The target is a carboxymuconolactone decarboxylase family protein from Spirochaetia. Its binding site is a helical surface of leucines and phenylalanines bordered by charged and polar side chains.

Target sequence: MELNHNHIVDEPIVEPAPIKGLRARLAAFLSRKLFGRVLSPIPVLYTRNPAILSFSLKIERTFAASLSLSETEKALVRLSVSLQNGCSFCGDMALAHAFQKKLSKEKFTALVSGEVDSDSFTDSERALLHFVQNRLAGHVDSSVAGKLKEFFSPRQIVDIGWAIAAECYYNTLALTFGIESDGLVASSRKSVPEETRSRPAKTEPGISVAAS

The starting design, a 73-residue minibinder: SAMEDFPYGYELLQRLVDLGEENAPDEEVREILAEIFEIFDDGDIAEILSLIKNSDDPIYREFYRKLIKILAQ

Here is the predicted structure of the unmutated complex.
Amino acid sequence: MELNHNHIVDEPIVEPAPIKGLRARLAAFLSRKLFGRVLSPIPVLYTRNPAILSFSLKIERTFAASLSLSETEKALVRLSVSLQNGCSFCGDMALAHAFQKKLSKEKFTALVSGEVDSDSFTDSERALLHFVQNRLAGHVDSSVAGKLKEFFSPRQIVDIGWAIAAECYYNTLALTFGIESDGLVASSRKSVPEETRSRPAKTEPGISVAAS
Amino acid sequence: SAMEDFPYGYELLQRLVDLGEENAPDEEVREILAEIFEIFDDGDIAEILSLIKNSDDPIYREFYRKLIKILAQ
Repeated sequence: MELNHNHIVDEPIVEPAPIKGLRARLAAFLSRKLFGRVLSPIPVLYTRNPAILSFSLKIERTFAASLSLSETEKALVRLSVSLQNGCSFCGDMALAHAFQKKLSKEKFTALVSGEVDSDSFTDSERALLHFVQNRLAGHVDSSVAGKLKEFFSPRQIVDIGWAIAAECYYNTLALTFGIESDGLVASSRKSVPEETRSRPAKTEPGISVAAS
Repeated sequence: SAMEDFPYGYELLQRLVDLGEENAPDEEVREILAEIFEIFDDGDIAEILSLIKNSDDPIYREFYRKLIKILAQ
């Protein structure tokens, strides 16, 4: 059923480009080695404009080495932002990254289920998740901001704000160019506006937003 | 993780290609190859070399010949 998924994902504006040239082929090789498939941002975005790939790599270095946040906190922000923006591809990448880093399966399963008040989270993690929700909804209540300040220093709060913005950047690219998860992922998420989804086969290269 | 490893691996591979385009001295190529060997296994190295060898651009095919000579030492 093609439209039970609601197809909130826009129709692709551009088709994947053939992967041609040594540099693009090396990127595809590396993607297959590290992610198990050629991620779709490579033929959709990065072969067409390599400067965007270079910028995404700098974003990833900042996530890895320049934020005063734990691996769990970074992953919670990335997954929470992607889930709330409806970017299933970026969400899947964030979740896979969290499990590859051996972070708590309980916390990330709860987050995927929408259970932001779960006892699986510490008080600081719940404050963080509420802040992300408020920010993306367009308004941060003073009580939510107050709770965030209770647990995080000003430097950490800047880093949280940056992480939210950086993940939104990837989400916007993925959504704009139709880089959504296939029907298997969409059907497992059970889209709330029940005009959704489902795609059965995975013979095509996947799509990579470097963040996810 | 894959997200952390991709930037480093990609930069090394891009730098290797840059050195081929520049016809860089053997010493610079050896330094990058040493870093590549720290990250990539033999099967990966074979695939990377195959991609360079099978390039349509004669600059990269010439670089492939240089790489093979360096690796034989």

The binder's first helix runs from target H97 and K101, across the hydrophobic L30, L34 and F35, to R23. Its third helix covers target L26 and F29. All structures and binding outcomes here are computed predictions, not experimental findings. Each variant is compared with the baseline, the best design so far, and substitutions always refer to the binder.

## Variant 1

Is A2T+V17Y+L51W likely to make the binder stickier toward the target? No, it is predicted to be far less sticky. The new rings extend their reach, Y17 to target L26 and W51 to target F29. However, T2 loses alanine's contacts with target L34 and F35 and its backbone hydrogen bond to Q100. A loosened N-terminus may outweigh the added packing, though no substitution is tested alone.

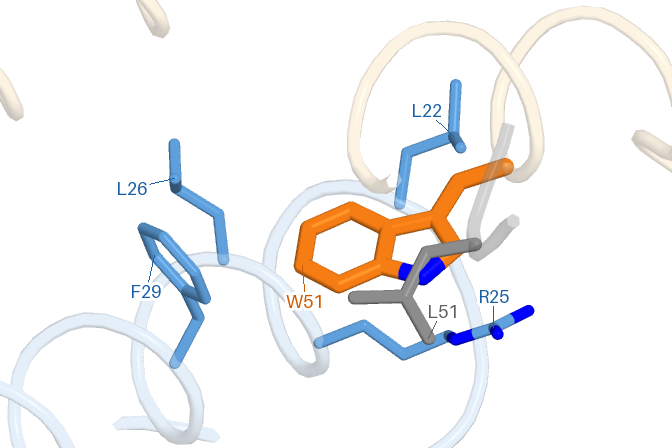
L51W beside target L22, R25, L26 and F29, with the old side chain gray, the new one orange and target residues blue. Here and below, any dashes link polar atoms that lie close in one sampled model; the description keeps to bonds found in a majority of the models.

## Variant 2

Might the E4D+Q14E variant be expected to bind the target more poorly? No; it should bind better, and becomes the baseline. The shorter D4 keeps the salt bridge to target K101, hydrogen-bonds to H97 and no longer sits near the negative E71. Binder E14 trades contact with target R23 for a hydrogen bond to S54. Reduced repulsion and the new bonds could both contribute.

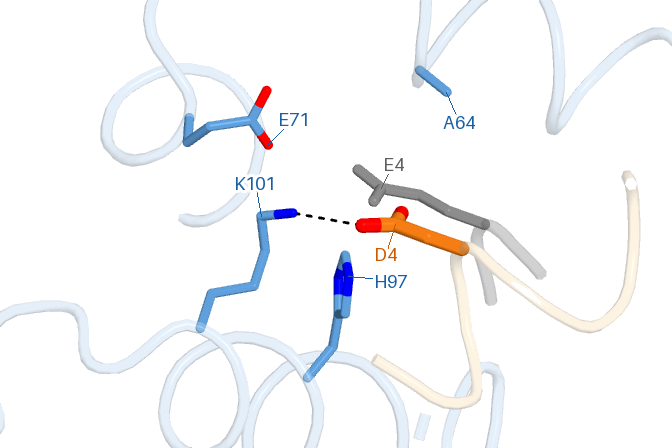
E4D with target A64, E71, H97 and K101.

## Variant 3

Briefly: E11D+E47R and binding? The pair is predicted to impair it. Binder E11 forms a salt bridge with target R61, which aspartate, one carbon shorter, hardly reaches. Position 47 rests against target F29 either way, so the broken bridge is the more visible candidate for the loss.

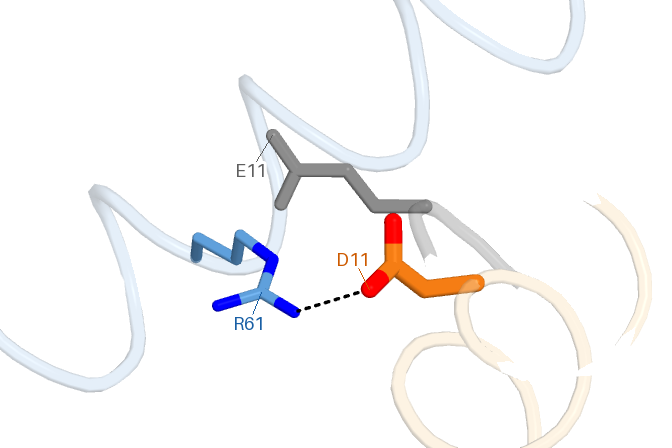
E11D beside target R61.

## Variant 4

Is S1F+D44W+Y60Q likely to make the binder stickier? No, the prediction is a less sticky binder. W44 adds contact with target L30 but forfeits the salt bridge to K33, while Q60 loses tyrosine's hydrogen bond to target R23. The binder shifts, and F1 meets target L34 as binder A2 and D5 leave it. The new hydrophobic contacts apparently fail to repay these losses.

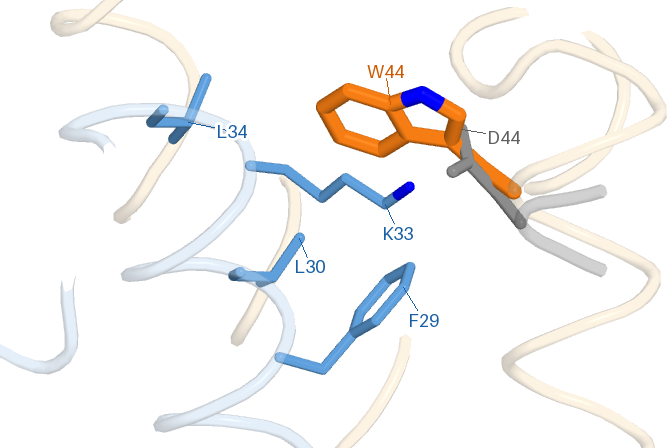
D44W with target F29, L30, K33 and L34.

## Variant 5

Might S1G+D4S be expected to bind more poorly? Yes, poorer binding is expected. Binder S1 only grazes the target in the baseline, so glycine has little contact to lose. S4 gives up both the salt bridge to target K101 and the hydrogen bond to H97, which is probably the greater cost.

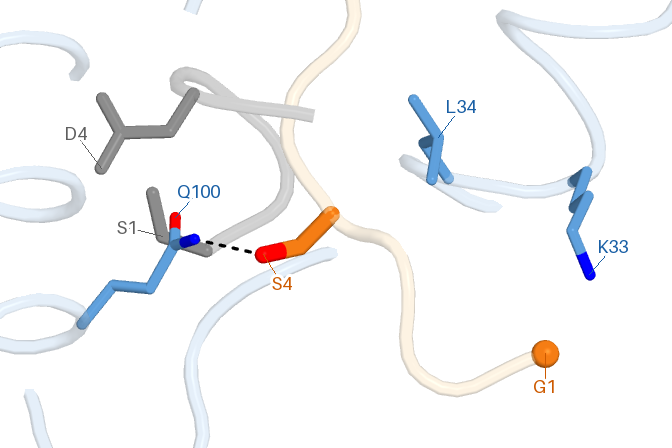
D4S and S1G, with the old binder overlaid on the new pose, and target K33, L34 and Q100.

## Variant 6

Briefly: F6W+P7V+G9H and binding? Predicted binding improves, and all three substitutions enter the baseline. W6 touches the same target residues as phenylalanine, and V7, like proline, lies against target E60. H9 settles onto target L30, which glycine scarcely reaches. Replacing proline and glycine may also steady the helix, although the individual contributions are not separated.

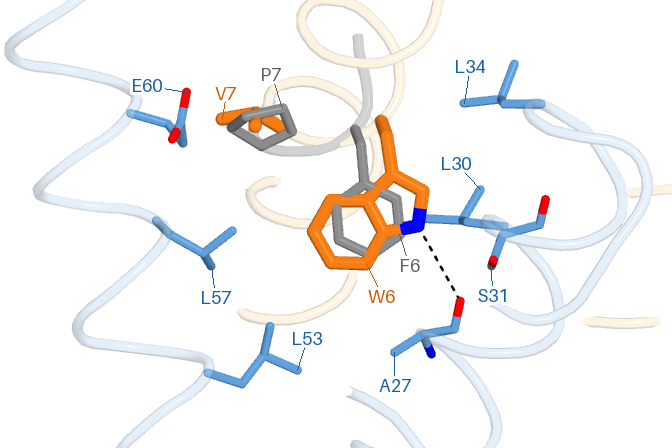
F6W and P7V with target A27, L30, S31, L34, L53, L57 and E60.

## Variant 7

Is V7G+D44E likely to make the binder stickier? No, it is expected to be less sticky. E44 preserves aspartate's contact with target F29 and salt bridge to K33. Glycine at binder position 7 loses the packing against target E60 and may make the helix more flexible, so it is the likelier cause.

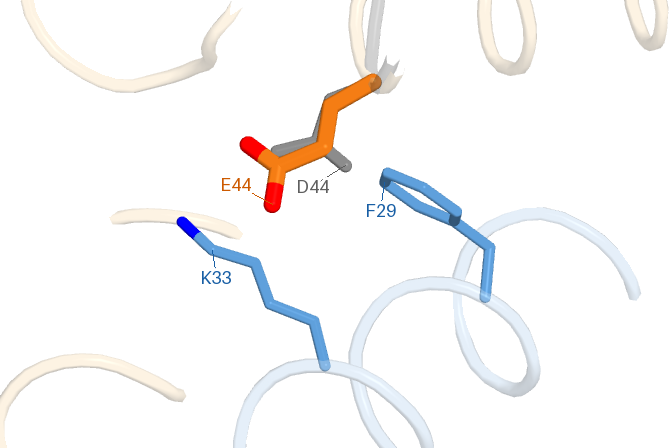
D44E beside target F29 and K33.

## Variant 8

Might D4E+V7A+I32E be expected to bind more poorly? Yes, weaker binding is predicted. E4 still pairs with target K101 but brings its charge back near target E71. The smaller A7 retains contact with target E60, while binder E11 loses packing against target L57 and R61. Binder position 32 has no stable target contact, so any effect there is presumably indirect.

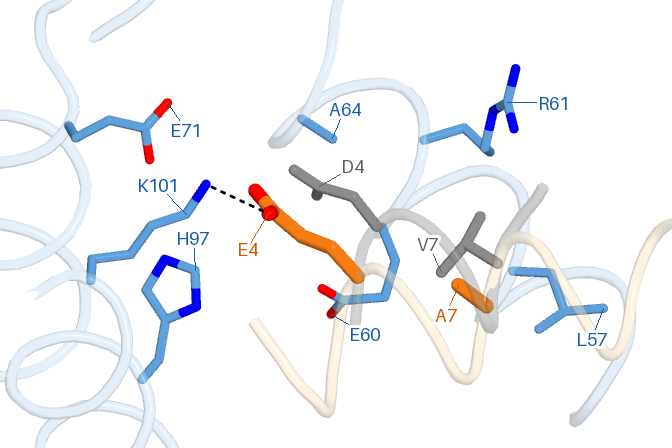
D4E and V7A with target L57, E60, R61, A64, E71, H97 and K101.

## Variant 9

Briefly: A2N+D44E and binding? Essentially no effect is predicted, and the baseline stays. N2 adds a hydrogen bond to the backbone of target L34, and E44 maintains the bridge to target K33. The extra bond may only repay the cost of taking a polar side chain out of water.

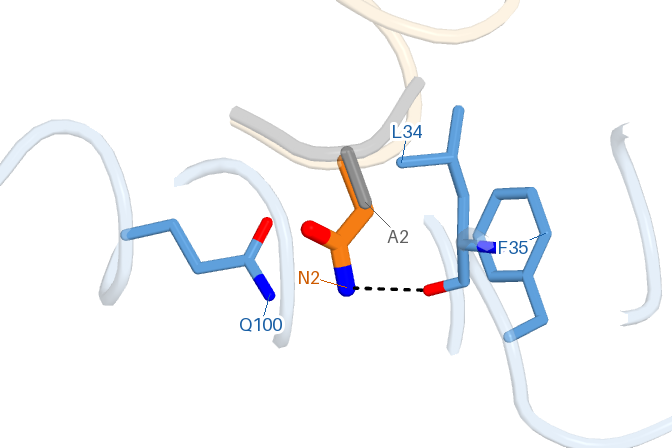
A2N with target L34, F35 and Q100.

## Variant 10

Is A2N+S55D likely to make the binder stickier? No, predicted stickiness is about unchanged. N2 again bonds to the backbone of target L34. D55, replacing a serine that merely brushes target L22, bonds to that residue's backbone and forms a salt bridge with target R25. Meanwhile, binder E14 loses a bridge it makes to target R23 in the baseline, possibly cancelling the gains.

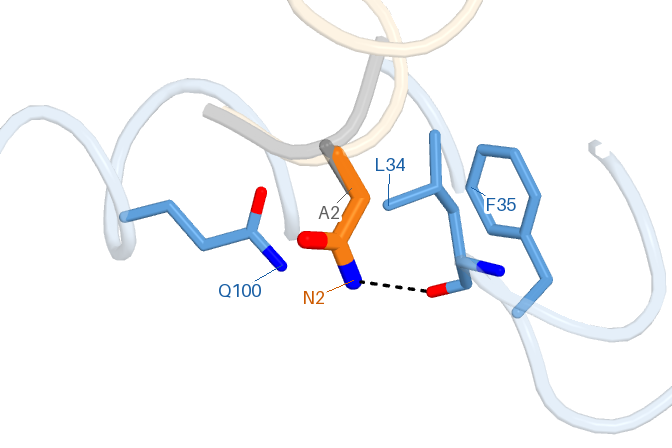
A2N beside target L34, F35 and Q100.

## Variant 11

Might D5E+E11L+I48L be expected to bind more poorly? Yes, poorer binding is expected. Position 5 keeps its contact with target L34. L11 still touches target L57 and R61 but cannot form a salt bridge, and binder L48 and L51 both lose contact with target L26. Either loss could matter.

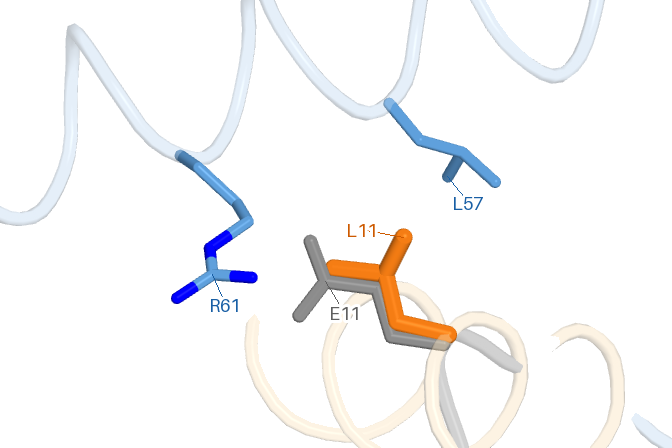
E11L with target L57 and R61.

## Variant 12

Briefly: L13Y+E47H and binding? The pair greatly impairs predicted binding. Binder L13 sits against target L26, whereas tyrosine meets target L30 instead; position 47 stays on target F29. A large ring with a polar tip may fit poorly in leucine's place, but the contacts alone do not explain so large a drop.

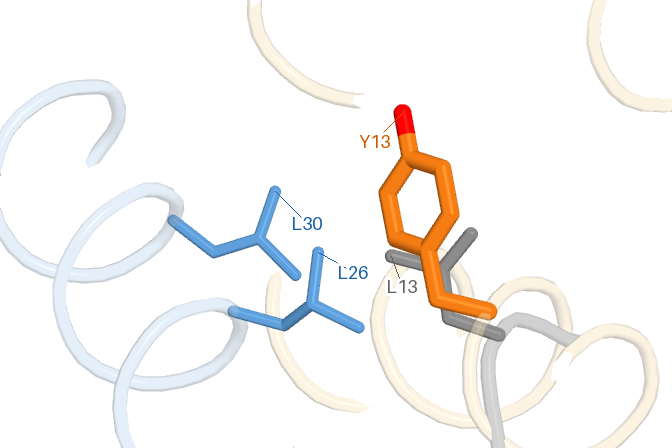
L13Y beside target L26 and L30.

## Variant 13

Is V7A+Y60H likely to make the binder stickier? No, it is modelled as less sticky. A7 loses valine's contact with target E60 and only skims L57. H60 remains against target L22, but binder E14 loses its bridge to target R23, and binder V17 parts from the same arginine. Smaller side chains may give less support in both regions.

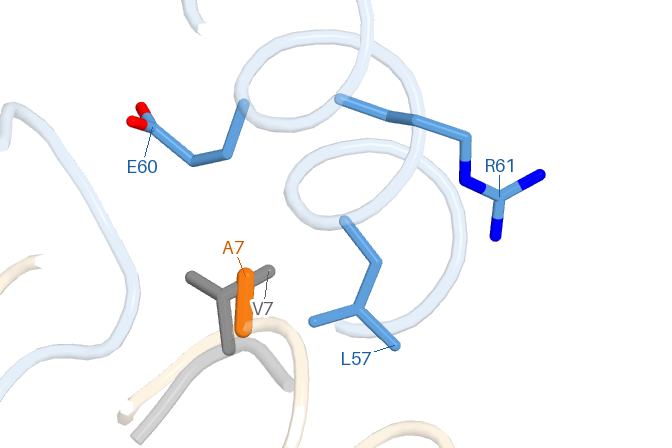
V7A with target L57, E60 and R61.

## Variant 14

Might E11Y+E21Q be expected to bind more poorly? No; predicted binding is similar, and the baseline stands. Y11 gives up the salt bridge but still lies against target L57 and R61, and Q21 turns a bridge with target R23 into a hydrogen bond. The R61 bridge thus seems replaceable, perhaps because a broad ring can lie along arginine.

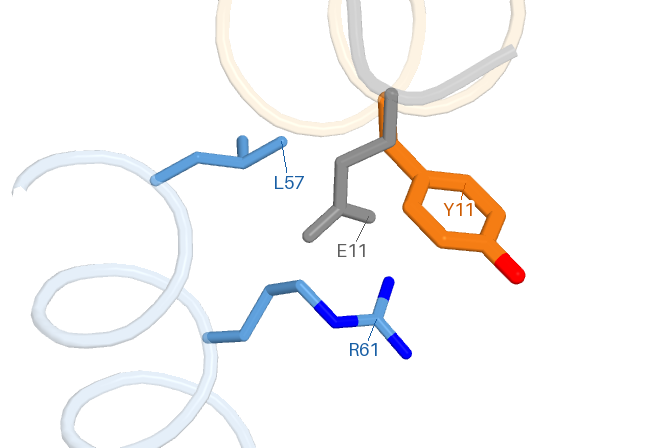
E11Y beside target L57 and R61.

## Variant 15

Briefly: V17A+E47K+I52F and binding? Little effect is predicted, so none is kept. A17 nearly loses touch with target L22 and R23, while the larger F52 stays on target L22 and may compensate. K47 still contacts target F29, suggesting that this position does not need a negative charge.

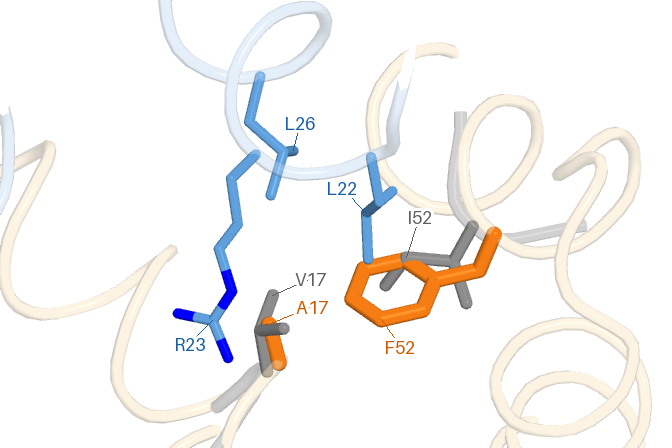
V17A and I52F with target L22, R23 and L26.

## Variant 16

Is D18G+I48E likely to make the binder stickier? No, it is expected to be about as sticky as the baseline, which stays. G18 loses a salt bridge to target R23, perhaps tolerably because binder E14 and E21 are nearby. E48 keeps isoleucine's contacts with target L26 and F29, presumably through its nonpolar stem.

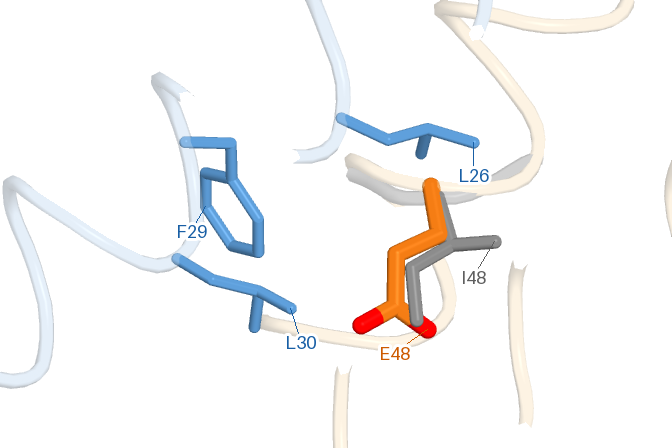
I48E with target L26, F29 and L30.

## Variant 17

Might W6F+D44E be expected to bind more poorly? No; it is predicted to bind better, and both substitutions are kept. F6 touches target A27, L30, S31, L34 and F35 just as tryptophan does, and E44 retains the bridge to target K33, so the contacts do not explain the gain. Since D44E brings no evident benefit in variants 7 and 9, a better fit of the smaller ring is plausible but unproven.

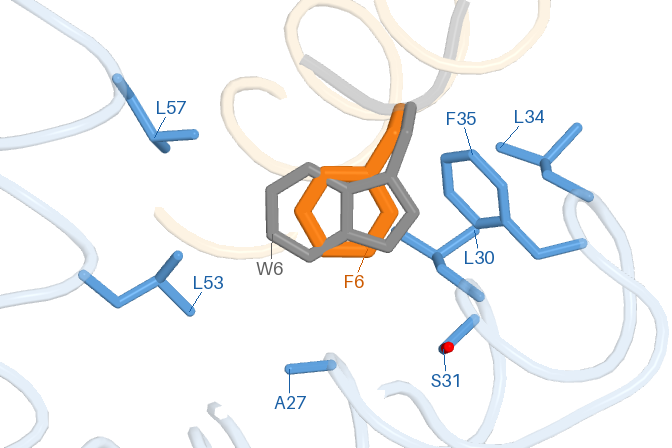
W6F with target A27, L30, S31, L34, F35, L53 and L57.

## The resulting design

Variant 17 is the best design overall. It carries E4D+P7V+G9H+Q14E+D44E and is predicted to bind far better than the start, with a confidently modelled interface.

Final sequence: SAMDDFVYHYELLERLVDLGEENAPDEEVREILAEIFEIFDDGEIAEILSLIKNSDDPIYREFYRKLIKILAQ

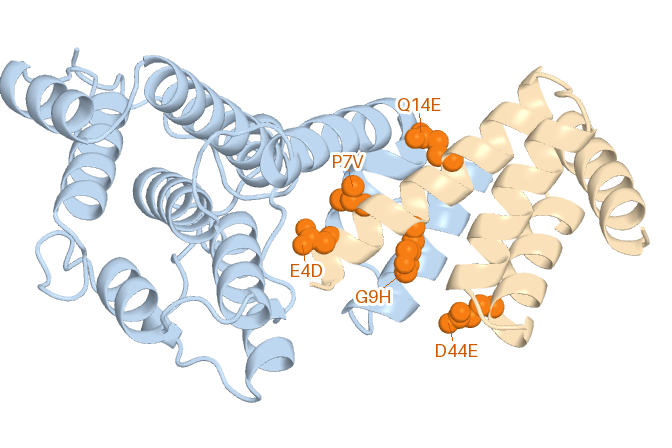
The whole final complex, with the target pale blue, the binder pale orange and side chains that differ from the start as orange spheres.

## What this target wants

The predictions favor a hydrophobic center, with binder F6, Y10 and L13 covering target L26, L30, L34, F35 and L57, and binder F40 and I48 on target F29. Valine at binder position 7 and histidine at 9 extend this surface, and every variant that shrinks V7 fares worse, though always alongside other changes.

Around the center, they favor acidic side chains facing the target's positive ones: a short aspartate at 4 for target K101, clear of target E71, glutamate at 14 for target R23 and S54, and an acid at 44 for target K33. Position 11 suits glutamate or tyrosine, and the bridges from 18 and 21 each appear dispensable.

The predictions argue most strongly against the combinations that put large aromatics at 13, or at 17 and 51. They also disfavor those that remove the charge at 4 or 44, shorten E11 or replace binder Y60. Extra contacts alone do not reliably improve predicted binding.